# Tuning a nanobody against a helical patch on a DUF465 protein

The surface this nanobody covered was mostly helical, with small nonpolar side chains exposed between a group of basic residues and an acidic stretch. It belonged to a DUF465 domain-containing protein from a Gammaproteobacteria bacterium, and the sequence used may be just one domain. Every structure and binding outcome here was predicted, and none was measured.

Target sequence: MSKAKPDPIHHRIRHLVSRFPDREEIIRKLHVTNVNFEALCDRYHQVSEEIEGLHRQGGAAVEDIDALKHRRAALEEELMGMMSAGTRI

Starting nanobody: QVQLQESGGGLVQAGGSLRLSCAASAALSRIRRYGWYRQAPGKERAAAAAALSDGETFAADSVKGRFTISRDNAKNTVYLQMNSLKPEDTAVYYCAASLRSRRHILYWGQGTQVTVSS

This is the structural model for those sequences.
């Protein structure tokens, strides 16, 4: 039997879950419980969407893509640190 | 700014129940996130149960099936129903909320003590 339940967070975390596929449970828990984690998820989503958009343009300015990738990597380090600490806040 | 006032804490025997209340100074329609966080002696504050206005919810593994978060919009009040209480549930319980307009700022109540005796 199919369950048609809304998943309001799915789109917002899809890039992060793709990057850390075995961390979806903790990502969802922290998104609900930790305002700083939510803020970082929003920034990660925005940067990932910008990179995707520039790739669709067929390799627009390489420097712009590289700068976005460096920013995304810094966000990944922060997010990883929070995921390792768990839901203890 | 939102003010949160907890009530309903106290002393209860293991296996018992309590309901915590959190009165909010803002209409609940303006709230993005609400929940209950607890701090046991010698430990860091941790989320027990929480919800977002978009339907996403959380309950800690240690309280699943025993604690239920709910709200009454007419009373601007959030509740935590705690059943089958255990001594390890002993903690100060804090209500917390964030507004839709400033969802990365978390406002806290003053806390209410829950003590579960064996």
């Amino acid at each position: 039997m199919s369950k048609a339940k809304p998943d309001p967070i799915h789109h917002r975390i899809r890039h992060l879950v793709s990057r850390f596929p075995d961390r979806e449970e903790i990502i969802r828990k922290l998104h609900v419980t930790n305002v700083n984690f939510e803020a970082l998820c929003d920034r990660y989503h925005q940067v990932s969407e910008e990179i995707e958009g520039l790739h669709r343009q067929g390799g627009a300015a390489v420097e712009d893509i590289d700068a976005l990738k460096h920013r995304r990597a810094a966000l990944e380090e922060e997010l990883m640190g929070m995921m390792s600490a768990g839901t203890r806040i | 700014q939102v003010q949160l006032q907890e009530s309903g804490g106290g002393l209860v025997q293991a296996g018992g129940s309590l309901r915590l209340s959190c009165a909010a100074s803002a209409a609940l329609s303006r709230i993005r996130r609400y929940g209950w966080y607890r701090q046991a002696p010698g430990k860091e504050r941790a989320a027990a149960a929480a919800a977002l206005s978009d339907g996403e919810t959380f309950a800690a593994d240690s309280v699943k099936g025993r604690f239920t978060i709910s709200r009454d919009n007419a009373k601007n009040t959030v509740y935590l129903q705690m059943n089958s209480l255990k001594p390890e549930d002993t903690a100060v319980y804090y209500c917390a909320a964030s507004l839709r307009s400033r969802r990365h700022i978390l406002y806290w109540g003053q806390g209410t003590q829950v003590t579960v005796s064996s």

Numbering runs sequentially along each chain, without an antibody scheme. In the starting model, CDR2 lay across target V32 and reached P8, I9 and K29, while the framework met T33. CDR1 and CDR3 covered target V35 and brought arginines up to E38 and D42, with the target's own R12 close by. A script chose the mutations, and each variant was compared with the parent sequence, meaning the best design up to that point.

## A50S, E56T and L106V

Together, A50S, E56T and L106V scored far below the parent sequence. In CDR2, A50 had grazed target V32 and T33, while E56 had rested on I9 and V32 and hydrogen-bonded to H31. L106 in CDR3 had covered target V35. The variant could not be placed reliably. Shortening two contacting side chains may have left gaps, but no single mutation could be blamed.

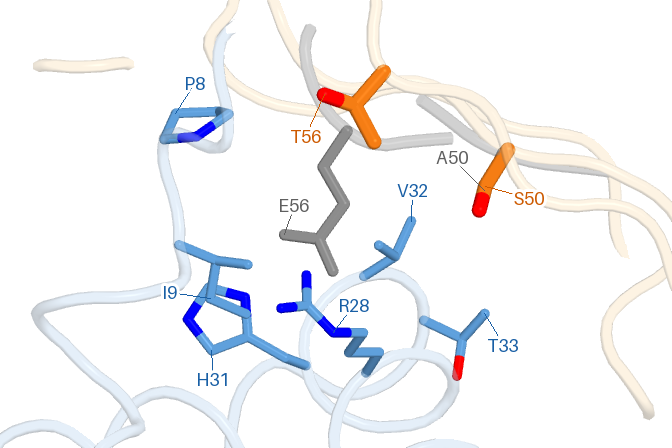
E56T and A50S overlaid on the parent pose near target I9, H31, V32 and T33, with old side chains gray, new ones orange and target residues blue. These views use one predicted model apiece and draw its polar contacts as dashes; some don't hold up in repeat predictions, and the text doesn't count them.

## R33K, D54S and H104Y

The combination of R33K, D54S and H104Y ranked lower than the parent. R33 in CDR1 had hydrogen-bonded to the backbone of target H31 and V32, leaned on V35 and formed a salt bridge with E38. D54 in CDR2 had touched target P8, and H104 in CDR3 had met E38 and A39. Without a trustworthy pose, it was unclear which interactions had suffered.

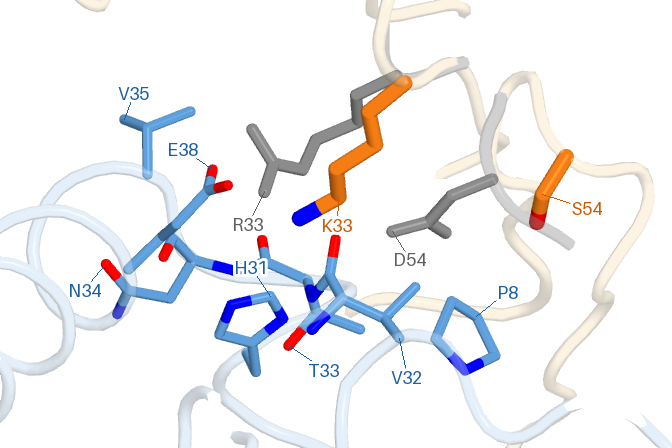
R33K and D54S overlaid on the parent pose, with target P8, H31, V32 and E38.

## L52W

L52W in CDR2 sent computed binding sharply down. The leucine had sat against target V32, a simple pairing of aliphatic side chains. The tryptophan variant found no convincing arrangement, perhaps because a large, rigid indole could not fit in the crowded middle of the interface.

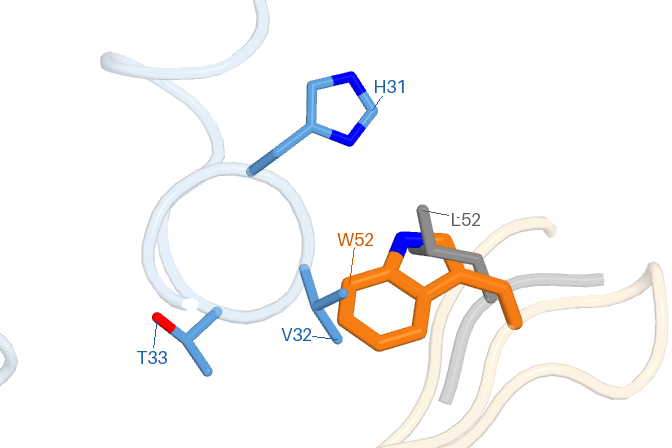
L52W overlaid on the parent pose beside target H31, V32 and T33.

## R32L

The CDR1 mutation R32L was expected to hurt considerably. The nanobody's R32 had made a salt bridge with target E38 while lying near the like-charged R12. Leucine removed both attraction and repulsion, and the predicted pose became uncertain. I inferred that a polar partner for E38 mattered more than relief from R12.

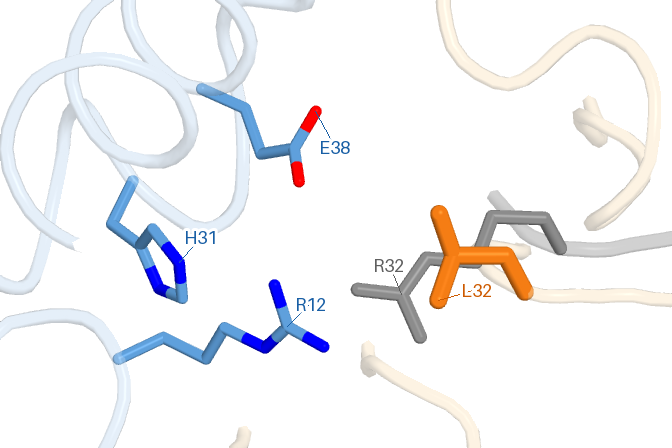
R32L near target R12, H31 and E38.

## R32E

Reversing the charge with R32E also scored below the parent, though less severely. Glutamate might have suited target R12, but it would have faced E38 with a like charge where arginine had formed a salt bridge. No dependable pose emerged to test that reading.

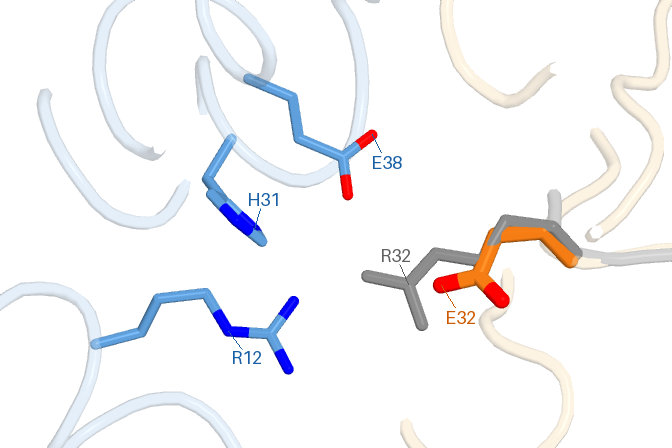
R32E overlaid on the parent pose near target R12, H31 and E38.

## R33D

R33D was greatly inferior by the score. Arginine had linked the backbone of target H31 and V32 to the E38 carboxylate while lying against V35. Aspartate is short, cannot ordinarily donate hydrogen bonds through its side chain and would repel E38, which plausibly explained why the complex was no longer well defined.

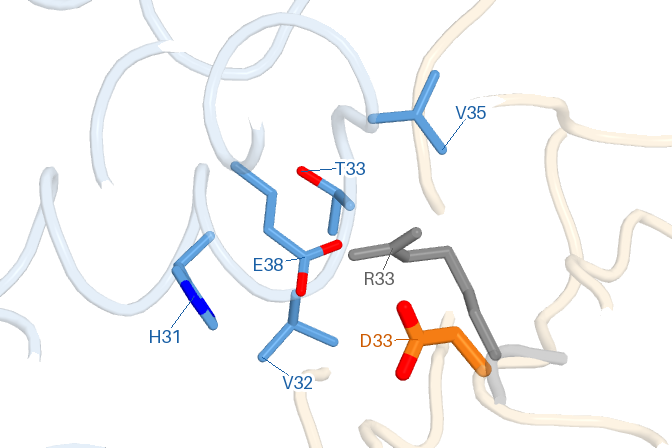
R33D overlaid on the parent pose, with target H31, V32, V35 and E38.

## L52I, F58P and L106V

With L52I, F58P and L106V, computed binding fell a long way. All were nonpolar contacts in the parent: L52 on target V32, F58 in CDR2 on K29, V32 and T33, and L106 on V35. The variant had no reliable placement. Proline could have distorted the strand, and the β-branched replacements could have fitted poorly, but these effects were not separated.

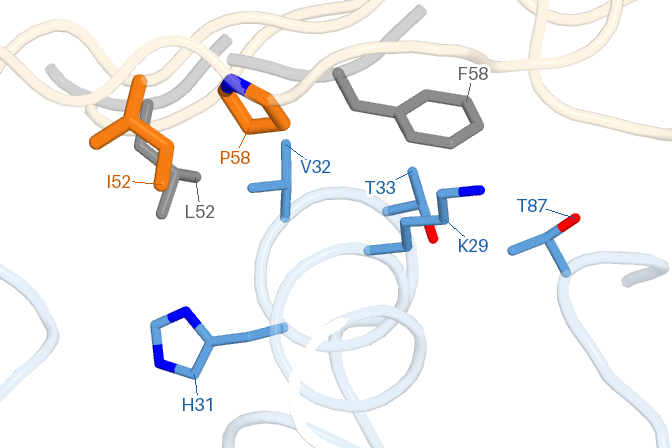
F58P and L52I overlaid on the parent pose near target K29, V32 and T33.

## R33G, D54R and F58A

The variant carrying R33G, D54R and F58A ranked much lower, and its pose was unresolved. Glycine removed the side chain that had engaged the target backbone and E38. Arginine put a long, positive group where D54 had touched target P8, and alanine removed the ring over K29, V32 and T33. Given R33D, I suspected the glycine, though this variant could not establish that.

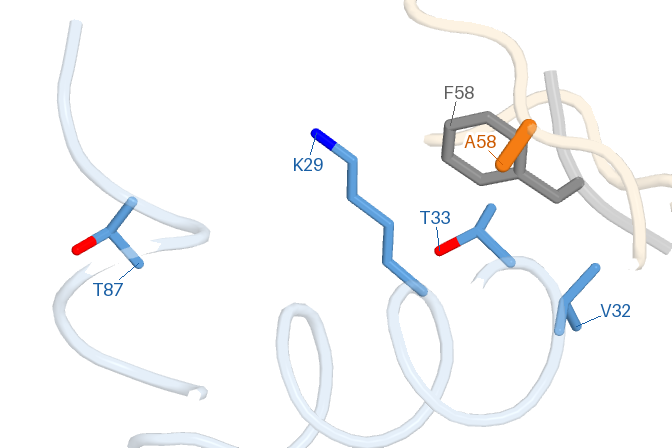
F58A beside target K29, V32 and T33.

## T57V

T57V in CDR2 scored about level with the parent. Threonine had only brushed target V32, and the similarly shaped valine made no consistent contact. The hydroxyl apparently contributed little. The starting design remained the parent sequence.

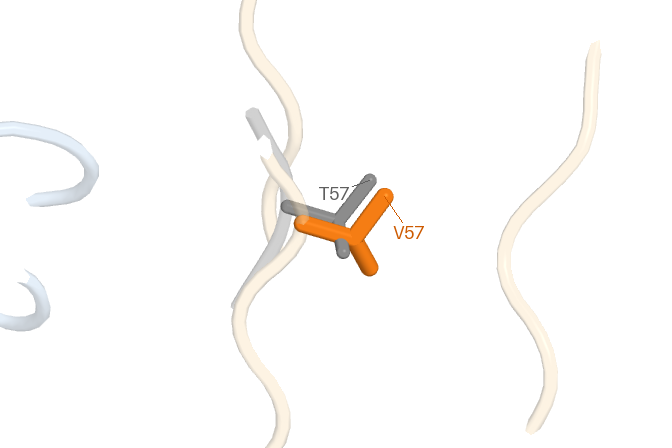
T57V, with no target residue near enough to be drawn.

## R33K, F58A and I105T

R33K, F58A and I105T together ranked higher and became the new parent sequence. K33 kept the backbone hydrogen bonds to target H31 and V32, the V35 contact and the E38 salt bridge, and also lay against V32. A58 still met target K29 and V32 but lost T33. Neither residue at CDR3 position 105 touched the target consistently.

Elsewhere, the nanobody's A50 settled onto target V32 and T33, and framework K64 paired with E25. Removing the phenyl ring may have allowed a closer approach, although the gain belonged to the set as a whole. R33K and F58A had each appeared in a lower-ranked combination, so those results had not been verdicts on the individual mutations.

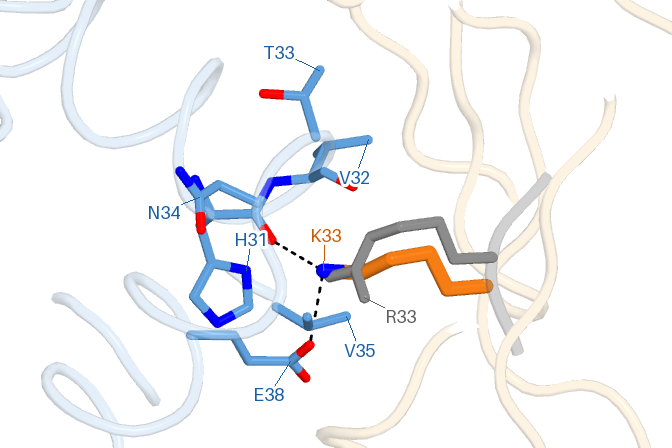
R33K with target H31, V32, V35 and E38.

## H104Y

On its own, H104Y was expected to help, and it was carried forward. In this parent, H104 already lay against target E38, A39 and D42 and hydrogen-bonded to D42. Tyrosine did the same, so the contacts did not explain the gain. Its larger ring may have covered the helix better, and a phenolic hydroxyl is a good donor to a carboxylate.

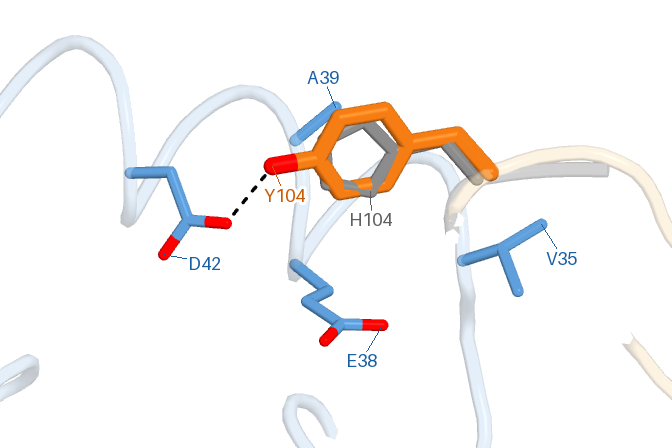
H104Y beside target V35, E38, A39 and D42.

## T57I, R103F and Y104H

Combining T57I, R103F and Y104H dropped the design far below its parent. I57 lost threonine's marginal touch on target V32. In CDR3, R103 had formed a salt bridge with target E38 despite nearby R12, whereas F103 only skimmed V35 and E38. H104 kept tyrosine's contacts but undid the preceding gain. That reversion probably cost something, and the lost charge may have added to it.

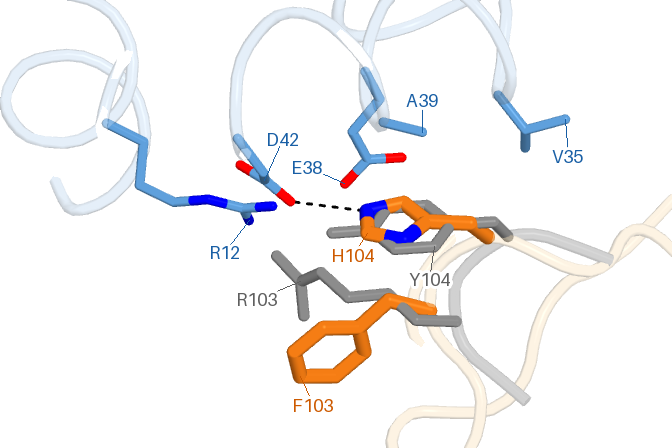
Y104H and R103F near target R12, V35, E38, A39 and D42.

## K33V

K33V ranked far lower than the parent, with no credible pose. Lysine had rested on target V32 and V35 while bonding to the backbone and E38. Valine offered a nonpolar surface but lacked both the reach and the charged tip, suggesting that hydrophobic contact alone was insufficient here.

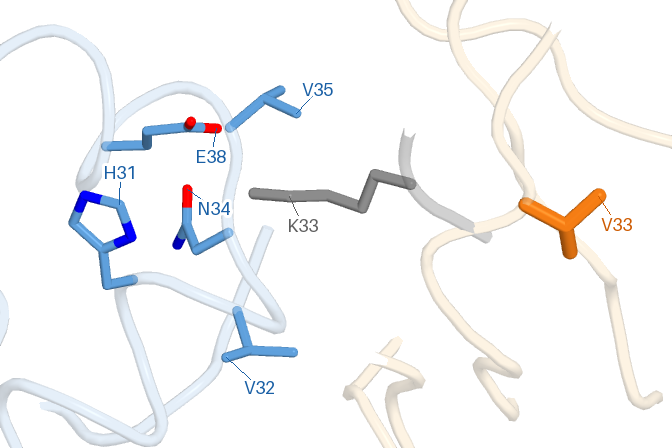
K33V overlaid on the parent pose near target H31, V32, V35 and E38.

## K33Y

Computed binding also went steeply down with K33Y, and the placement was again uncertain. Tyrosine has length and a hydrogen-bond donor, but it is rigid and neutral. It probably could not serve the target's H31 and V32 backbone and E38 together, as the flexible, positive lysine and arginine had.

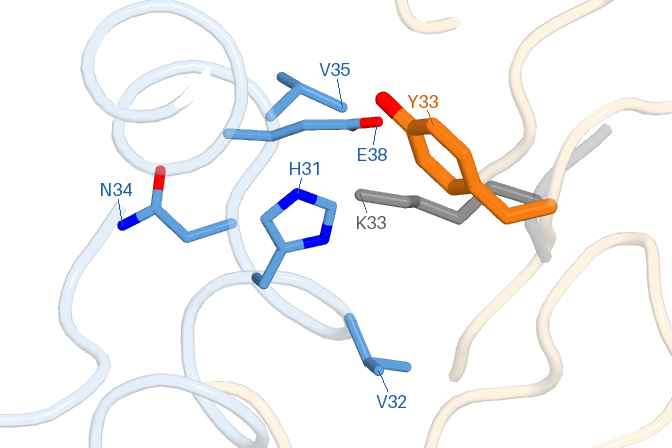
K33Y overlaid on the parent pose near target H31, V32, V35 and E38.

## R32Y

R32Y left computed binding essentially unchanged and was not kept. Arginine's salt bridge with target E38 gave way to hydrogen bonds with both R12 and E38, while the nanobody's A50 lost contact with V32. A hydroxyl can both donate and accept, which suits a site between opposite charges. In this background, position 32 apparently did not need a positive charge.

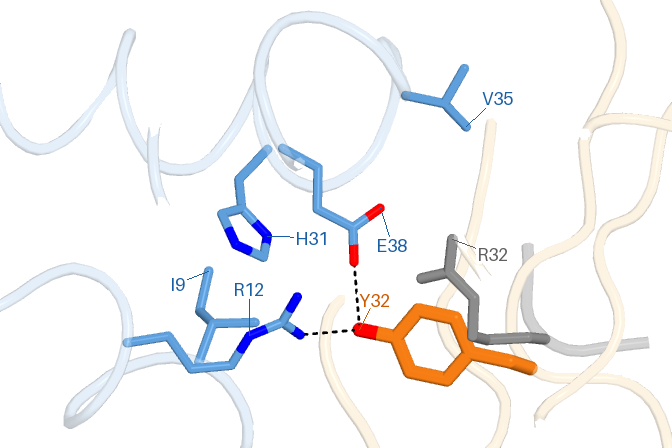
R32Y with target I9, R12, V35 and E38.

## A50N, Y104A and L106Y

The set A50N, Y104A and L106Y was markedly inferior by the score and gave no secure pose. Asparagine added polar bulk where A50 had fitted against target V32 and T33. Alanine removed the ring over E38, A39 and D42, along with its hydrogen bond, and tyrosine enlarged the side chain facing V35. Any of these could have contributed.

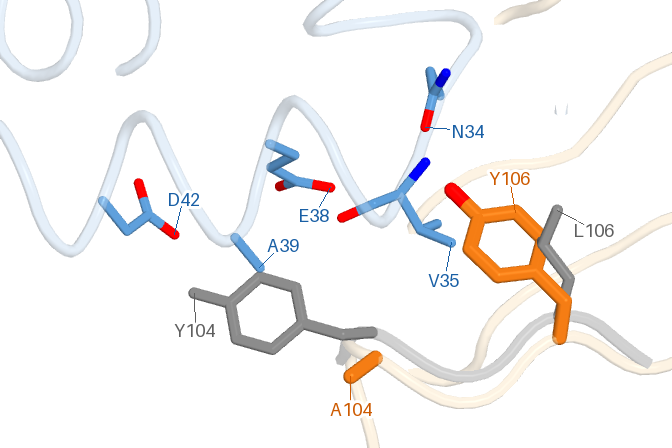
Y104A and L106Y overlaid on the parent pose near target V35, E38, A39 and D42.

## R32H

R32H scored above the parent and was kept. In place of arginine's salt bridge, histidine hydrogen-bonded to target E38 and lay against it, and the nanobody's D54 regained contact with P8. Arginine, tyrosine and histidine can all donate a hydrogen bond to E38, which leucine and charged glutamate cannot. The compact imidazole may simply have fitted best.

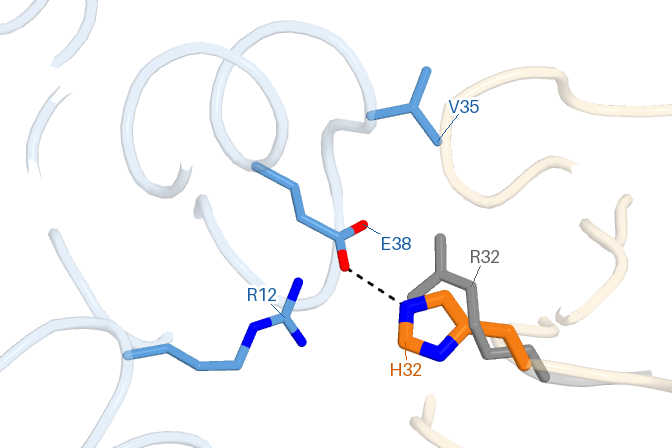
R32H beside target R12, V35 and E38.

## The resulting design

The best design carried R32H, R33K, F58A, H104Y and I105T. It ranked far above the start, although its interface was predicted with only moderate confidence.

Final nanobody: QVQLQESGGGLVQAGGSLRLSCAASAALSRIHKYGWYRQAPGKERAAAAAALSDGETAAADSVKGRFTISRDNAKNTVYLQMNSLKPEDTAVYYCAASLRSRRYTLYWGQGTQVTVSS

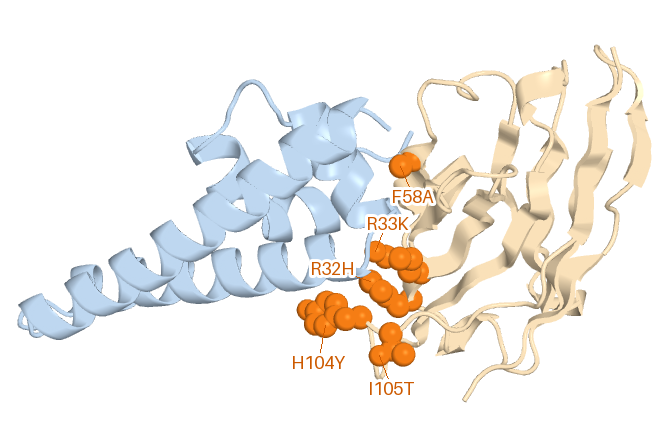
The whole complex, with the target pale blue, the nanobody pale orange and side chains that differ from the start as orange spheres.

## What this target wants from a binder

The predictions favored a long, flexible, positive side chain at nanobody position 33, able to reach the backbone of target H31 and V32 as well as E38. Lysine and arginine both served, while aspartate, valine and tyrosine fared badly. Position 32 favored a hydrogen-bond donor for E38, with histidine best and leucine and glutamate to be avoided. At 104, tyrosine was preferred over histidine for covering target E38, A39 and D42.

Around target V32 and T33, the favored model used modest nonpolar side chains at nanobody A47, A50, L52 and A58, with framework Y37 bonding to the T33 backbone. Tryptophan at 52 was strongly disfavored. L106 covered target V35, though it was never varied alone.

At the rim, nanobody E56 paired with target R28, K64 paired with E25, and D54 touched P8. Like charges remained close between nanobody E56 and target D7, D61 and E25, and R103 and R12, with R103 no longer bridging to E38. Whether removing them would help was not isolated. Positions 57 and 105 offered little contact. Overall, the predictions favored a snug nonpolar fit over target V32 and V35, flanked by donors directed at the exposed backbone, E38 and D42.